# Nanobody substitutions against a Variovorax CdiI domain-containing protein

The target is a CdiI immunity protein domain-containing protein from Variovorax, possibly represented here by a single domain.

Target sequence: MKRYELIENLTEVYFGQDYDYFGETGAEIMAEYRKACTPAELEALRVEIVDFMRSHPDLETDFPRRFERPAQPEDFGSTIREFLESVLAALK

Starting nanobody: QVQLQESGGGLVQPGGSLRLSCAASGFSIRIYAISWVRQAPGEGREWVSSILVAIGKTWYADSVKGRFTIARDNVKNTLYLLMDSLKSDDTAVYYCAKGSLRYSASGYSYWGQGTQVTVSS

Predicted starting complex, target first:
Amino acid sequence: MKRYELIENLTEVYFGQDYDYFGETGAEIMAEYRKACTPAELEALRVEIVDFMRSHPDLETDFPRRFERPAQPEDFGSTIREFLESVLAALK
Amino acid sequence: QVQLQESGGGLVQPGGSLRLSCAASGFSIRIYAISWVRQAPGEGREWVSSILVAIGKTWYADSVKGRFTIARDNVKNTLYLLMDSLKSDDTAVYYCAKGSLRYSASGYSYWGQGTQVTVSS
């Protein structure tokens, strides 16, 4: 589980079954995530996401094979691509 | 290599106290959820407590609220479970686990080896 560990943690904990402990919207959840992270950890997550998206052109098939499907609040769209792009935007 | 190692268990009388430790190596506990889970002889695993380490937010099972406290030492990369007012029903092997914030048999990616707590007069 060394590769993509930060994506795994994000989907299992922050956007998992218990996501509502962190917020009602994806933006609120990411605000809590950012509070937990150093700048280096935030950059590492960004790098993992960019690498995964570059390496897996069919995100809708490949992401759920590797990670649990995230809970997606409405502001984070309905597709895996929309979810990942929304996370990247929140990391800026 | 990722490891969790529990320690601090033992034999204690009812009403007594213990402090369990969960030492992590191979990863920083800071951005993860870590849970304490226990298993009594012949029973399934029971969620006890969880912490979101970086912000210190904690959750407790109703059966231990007010008696158990989870604490952290980020410098030592270690969590503690402070157990007060122990009862015979608290007798179990106690594990720390990395993953889900609440009980989920499939939500924990790593488990410690466990430490035995026995509450007996």

The target site is largely helical and rich in acidic residues, including E5, E8, E12, D20, E41 and the loop residue D18. Its V13, Y21, F22 and A36 offer nonpolar surface. Numbering is sequential along each chain and follows no antibody scheme. All structures and binding outcomes are model predictions, which experiments might not reproduce.

## Trial 1: L52V and S100I

The L52V/S100I mutant should bind about as avidly as the starting design. In CDR2, the smaller valine preserves leucine's packing against target F22. In CDR3, isoleucine only grazes target V13 and D18, adding little to serine's marginal contact. Neither substitution is kept.

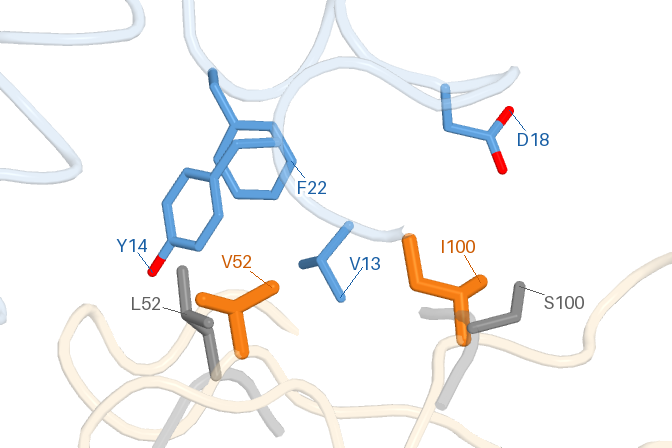
L52V and S100I near target V13, Y14, D18 and F22, with old side chains gray, new ones orange and target residues blue. In every panel, a dashed line is a polar contact in that particular model; the text goes by what most predictions agree on, which may be fewer bonds.

## Trial 2: S100N

Carrying S100N, the binder is predicted to bind much like the starting design. Position 100 trades a faint contact with target D18 for one with E12. Binder Y110 gains a hydrogen bond to target E5 without evident benefit, and the starting design stays.

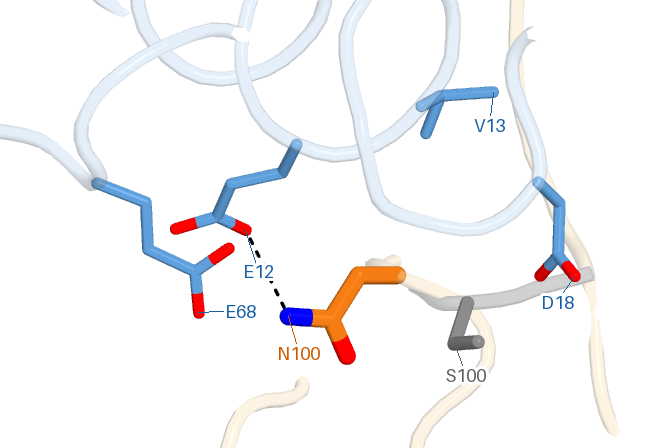
S100N with target E12, V13, D18 and E68.

## Trial 3: S100T

S100T leaves predicted binding about the same. Threonine rests against target E12, whereas serine only skims target D18, but the closer fit appears to matter little. The starting design remains the best design so far.

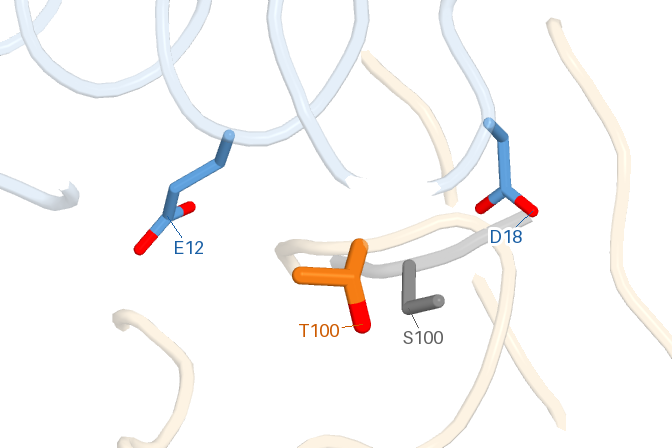
S100T with target E12 and D18.

## Trial 4: R30H and I55L

With R30H and I55L, the binder is expected to hold the target about as firmly. In CDR1, histidine keeps the hydrogen bond to the target A36 backbone but loses arginine's salt bridge to E41. In CDR2, leucine packs against target A36, where isoleucine has no stable contact. Loss and gain may cancel, and neither substitution is kept.

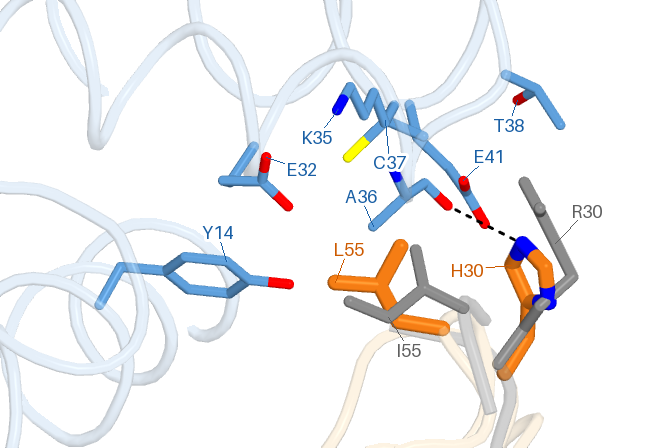
R30H and I55L with target residues including A36, C37 and E41.

## Trial 5: I29F

The I29F mutant should bind more avidly than the starting design. Neither side chain at this CDR1 position makes steady contact with the target, but the pose shifts. Binder S28 gains backbone and side-chain hydrogen bonds to target E5, and binder I31 packs against that glutamate, while binder K98 loses its salt bridge to it. The larger ring may act indirectly by reshaping the loop. I29F is carried forward.

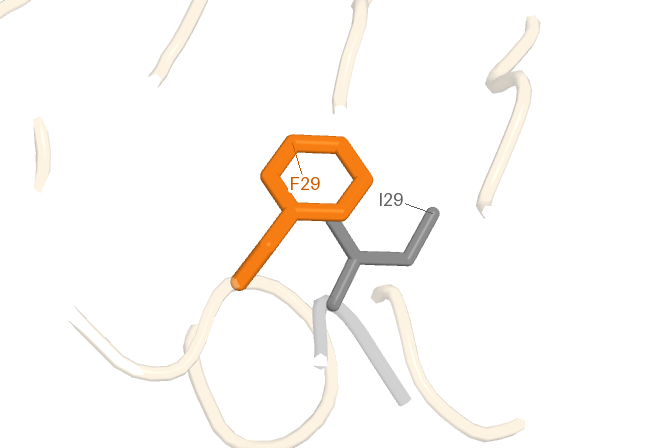
I29F, with no target residue near enough to be drawn.

## Trial 6: S100N

Carrying S100N, the binder is predicted to bind like the I29F design it derives from. Here serine hydrogen-bonds to target D18, whereas asparagine only brushes E12, Q17 and D18. Binder R102 also loses its packing against target Y21. These losses carry no apparent cost, and S100 stays.

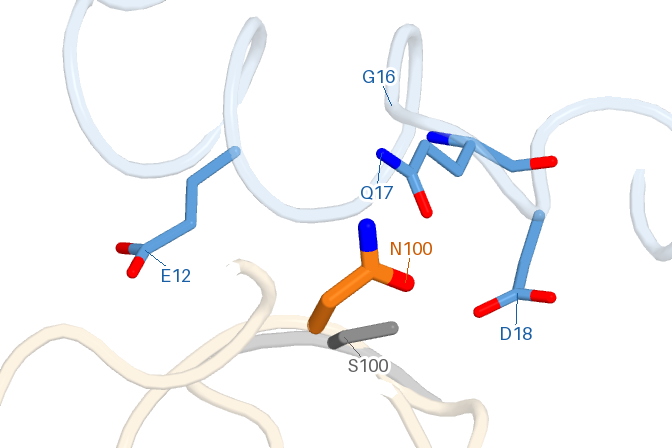
S100N with target E12, G16, Q17 and D18.

## Trial 7: Y32F and Y103H

Y32F and Y103H leave the design a stronger predicted binder. In CDR1, tyrosine packs against target E5 and N9 and hydrogen-bonds to E8 and the E5 backbone. Phenylalanine gives up those bonds but lies across target E5, E8, N9 and E12. In CDR3, histidine grazes target D18, where tyrosine has no steady contact.

Elsewhere, binder K57 gains packing against target Y21, while binder I31, A33 and L101 lose theirs against target E5, V13 and Y21, respectively. This trial alone cannot apportion the gain. Both substitutions join I29F in the best design so far.

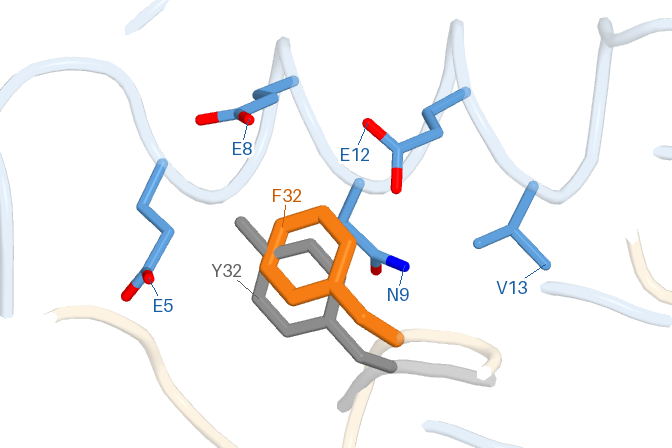
Y32F with target E5, E8, N9, E12 and V13.

## Trial 8: F32Y

With F32Y, the binder is expected to hold the target less firmly. The restored hydroxyl again hydrogen-bonds to target E8 and the E5 backbone, but ring packing against E8 is lost. This reversion isolates position 32 and supports phenylalanine, which stays. The hydrogen bonds may not repay the cost of stripping water from the hydroxyl and its partners.

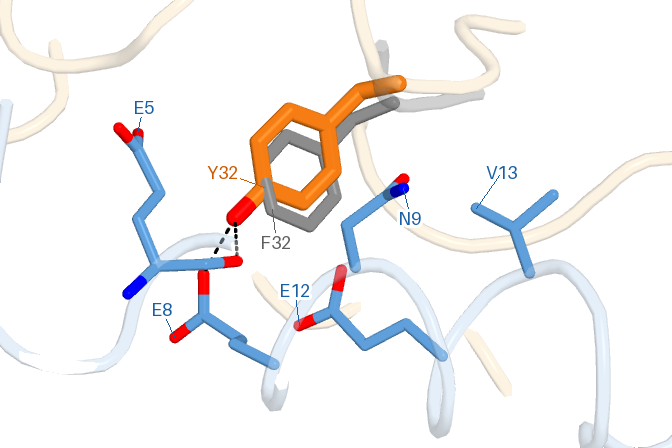
F32Y with target E5, E8, N9, E12 and V13.

## Trial 9: F32Y and S100N

The F32Y/S100N mutant should bind less avidly than the best design so far. Tyrosine again exchanges packing against target E8 for hydrogen bonds, while asparagine, like serine, only skims target Q17 and D18. Given the earlier single substitutions, F32Y probably accounts for the decline. Neither is kept.

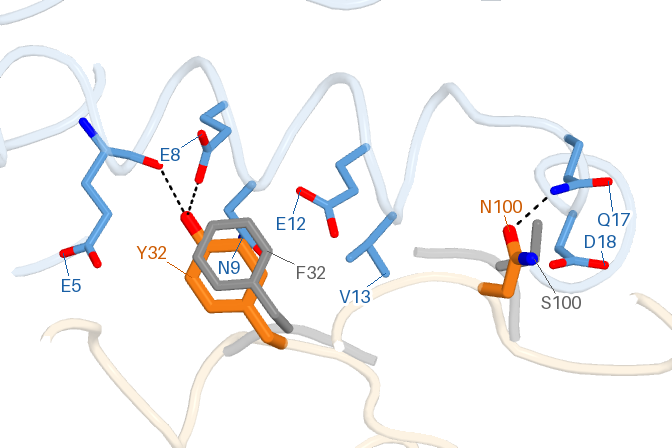
F32Y and S100N with target residues including E5, E8, E12, Q17 and D18.

## Trial 10: S106G and S109G

Carrying S106G and S109G, the binder is predicted to bind worse than the best design so far. Position 106 stays peripheral, brushing target Q17 and now E68, while position 109 loses its hydrogen bond to target E12. That loss, or the flexibility glycine adds to CDR3, could explain the result. Both serines stay.

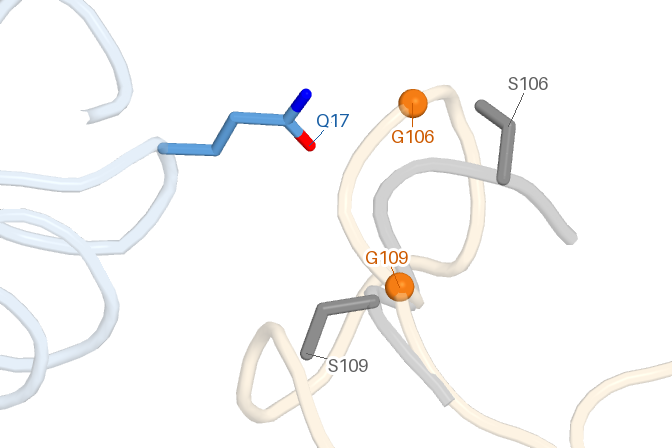
S106G and S109G with target Q17, the old binder overlaid on the new pose.

## Trial 11: F32Y and R102F

F32Y and R102F leave the design a weaker predicted binder. Tyrosine repeats its earlier exchange of contacts. In CDR3, F102 packs against target D18 and Y21 but cannot replace arginine's salt bridges to D18 and D20. Binder H103 gains packing against target Q17, and binder L101 loses it against target D18. Because F32Y is unfavorable alone, the effect of R102F is unresolved. Both are dropped.

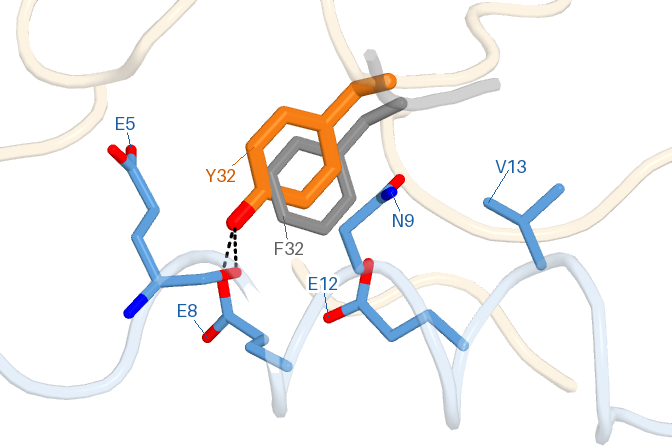
F32Y beside target E5, E8, N9, E12 and V13.

## Trial 12: F27V and S106K

With F27V and S106K, the binder is expected to hold the target far less firmly. In CDR1, valine loses phenylalanine's slight contact with target E5. Binder S28 also loses its hydrogen bonds to that glutamate, and binder F32 its packing against it, although binder A33 regains target V13. Lysine, like serine, merely grazes target Q17. The losses suggest a disturbed CDR1, but neither substitution is isolated, and neither is kept.

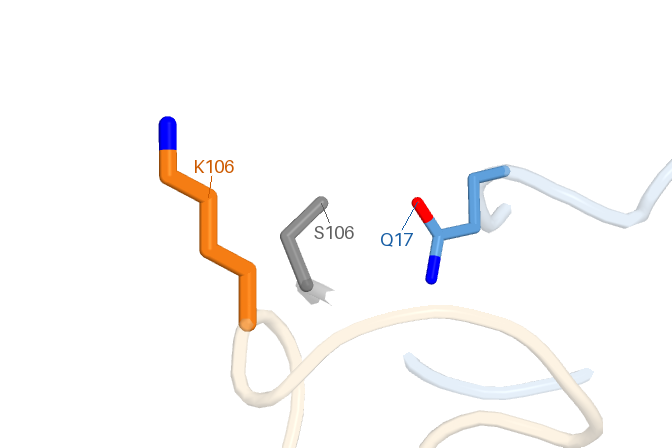
S106K with target Q17.

## Trial 13: F27K

The F27K mutant should bind far less avidly than the best design so far. Despite its complementary charge, lysine only brushes target E5, as phenylalanine does. Binder F32 loses packing against target E5, E8 and E12, while binder I31 and A33 gain it against target L6 and V13. As both replacements at position 27 coincide with lost CDR1 contacts, the ring plausibly supports the loop's shape. F27 stays.

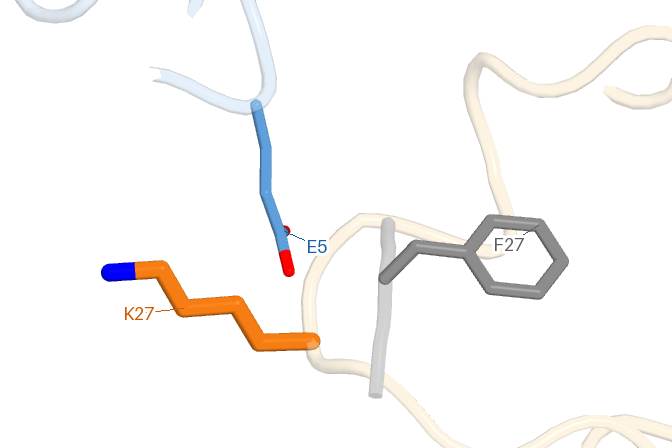
F27K with target E5, the old binder overlaid on the new pose.

## Trial 14: I31H and L101T

Carrying I31H and L101T, the binder is predicted to bind far worse. Histidine retains isoleucine's backbone hydrogen bond and packing with target N9 and adds a hydrogen bond to E41. Threonine retains the backbone hydrogen bond to target D18 but loses leucine's packing against D18 and F22. Binder I55 gains contact with target Y21. Reduced hydrophobic burial is a plausible cause, though either substitution could contribute. Both are dropped.

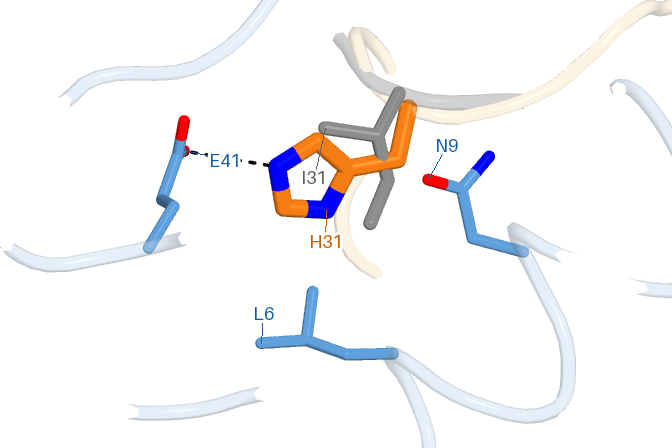
I31H with target L6, N9 and E41.

## Trial 15: A54L and R102K

A54L and R102K leave the design a weaker predicted binder. In CDR2, leucine packs against target A36, which alanine hardly reaches. Lysine still lies against target D18 and makes a backbone hydrogen bond to it, but the salt bridges to D18 and D20 disappear. Arginine's broad guanidinium group may span these carboxylates better, although a cost from A54L cannot be excluded. Neither is kept.

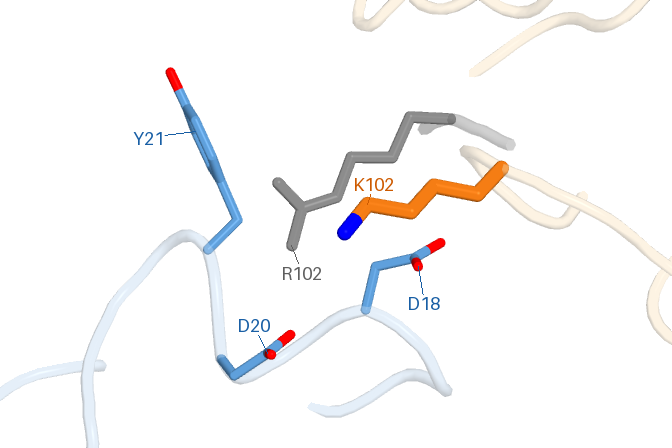
R102K with target D18, D20 and Y21.

## Trial 16: R30I and F32Y

With R30I and F32Y, the binder is expected to hold the target far less firmly. No reliable pose emerges, so the new contacts cannot explain the result. Isoleucine cannot form arginine's salt bridge to target E41, which may compound the cost of tyrosine. However, trial 4 loses that bridge in another background without a net penalty. Both substitutions are dropped.

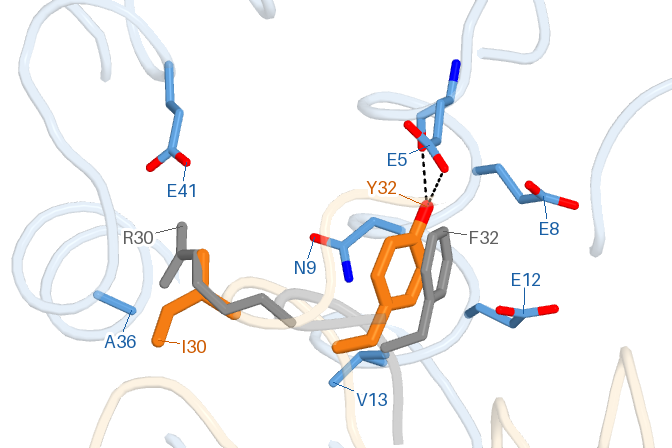
F32Y and R30I with target residues including E5, E8, N9, A36 and E41.

## The final design and what the predictions favor

The best design overall comes from trial 7 and carries I29F, Y32F and Y103H. It is predicted to bind far better than the start, with moderate confidence in the modelled interface.

Final sequence: QVQLQESGGGLVQPGGSLRLSCAASGFSFRIFAISWVRQAPGEGREWVSSILVAIGKTWYADSVKGRFTIARDNVKNTLYLLMDSLKSDDTAVYYCAKGSLRHSASGYSYWGQGTQVTVSS

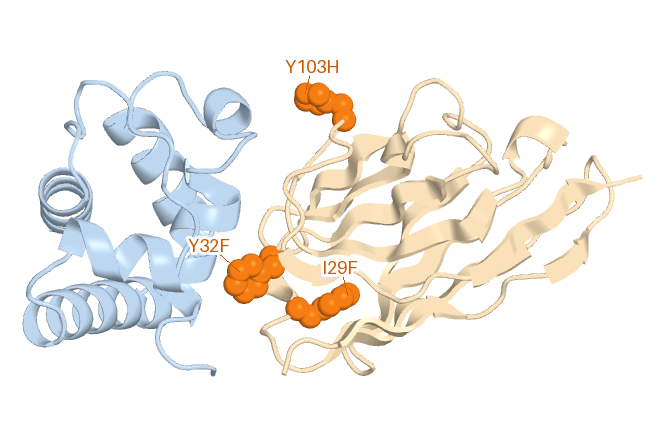
The final complex, with the target pale blue, the binder pale orange and side chains that differ from the start as orange spheres.

In CDR1, the predictions favor phenylalanine at binder position 32, lying across target E5, E8, N9 and E12. They also favor phenylalanines at 27 and 29, probably as loop supports. Nearby, binder S28 hydrogen-bonds to target E5, I31 engages target N9, and R30 pairs with target E41.

In CDR2, binder L52, I55 and W59 supply hydrophobic cover for target V13, F22, A36 and Y21. In CDR3, the favored design sets L101 against target F22, R102 against target D18 and D20, and K98 against target E8 and E12, while S104 and S109 hydrogen-bond to target Q17 and E12. Evidence for these side chains rests on contacts or paired substitutions. Binder position 100 appears tolerant.

The predictions disfavor tyrosine at binder position 32 and loss of the ring at 27. Less certainly, they disfavor polar replacements at 31 and 101, glycines at 106 and 109, and replacing R102. Even on this acidic surface, an added hydrogen bond or positive charge does not ensure stronger predicted binding when packing is lost.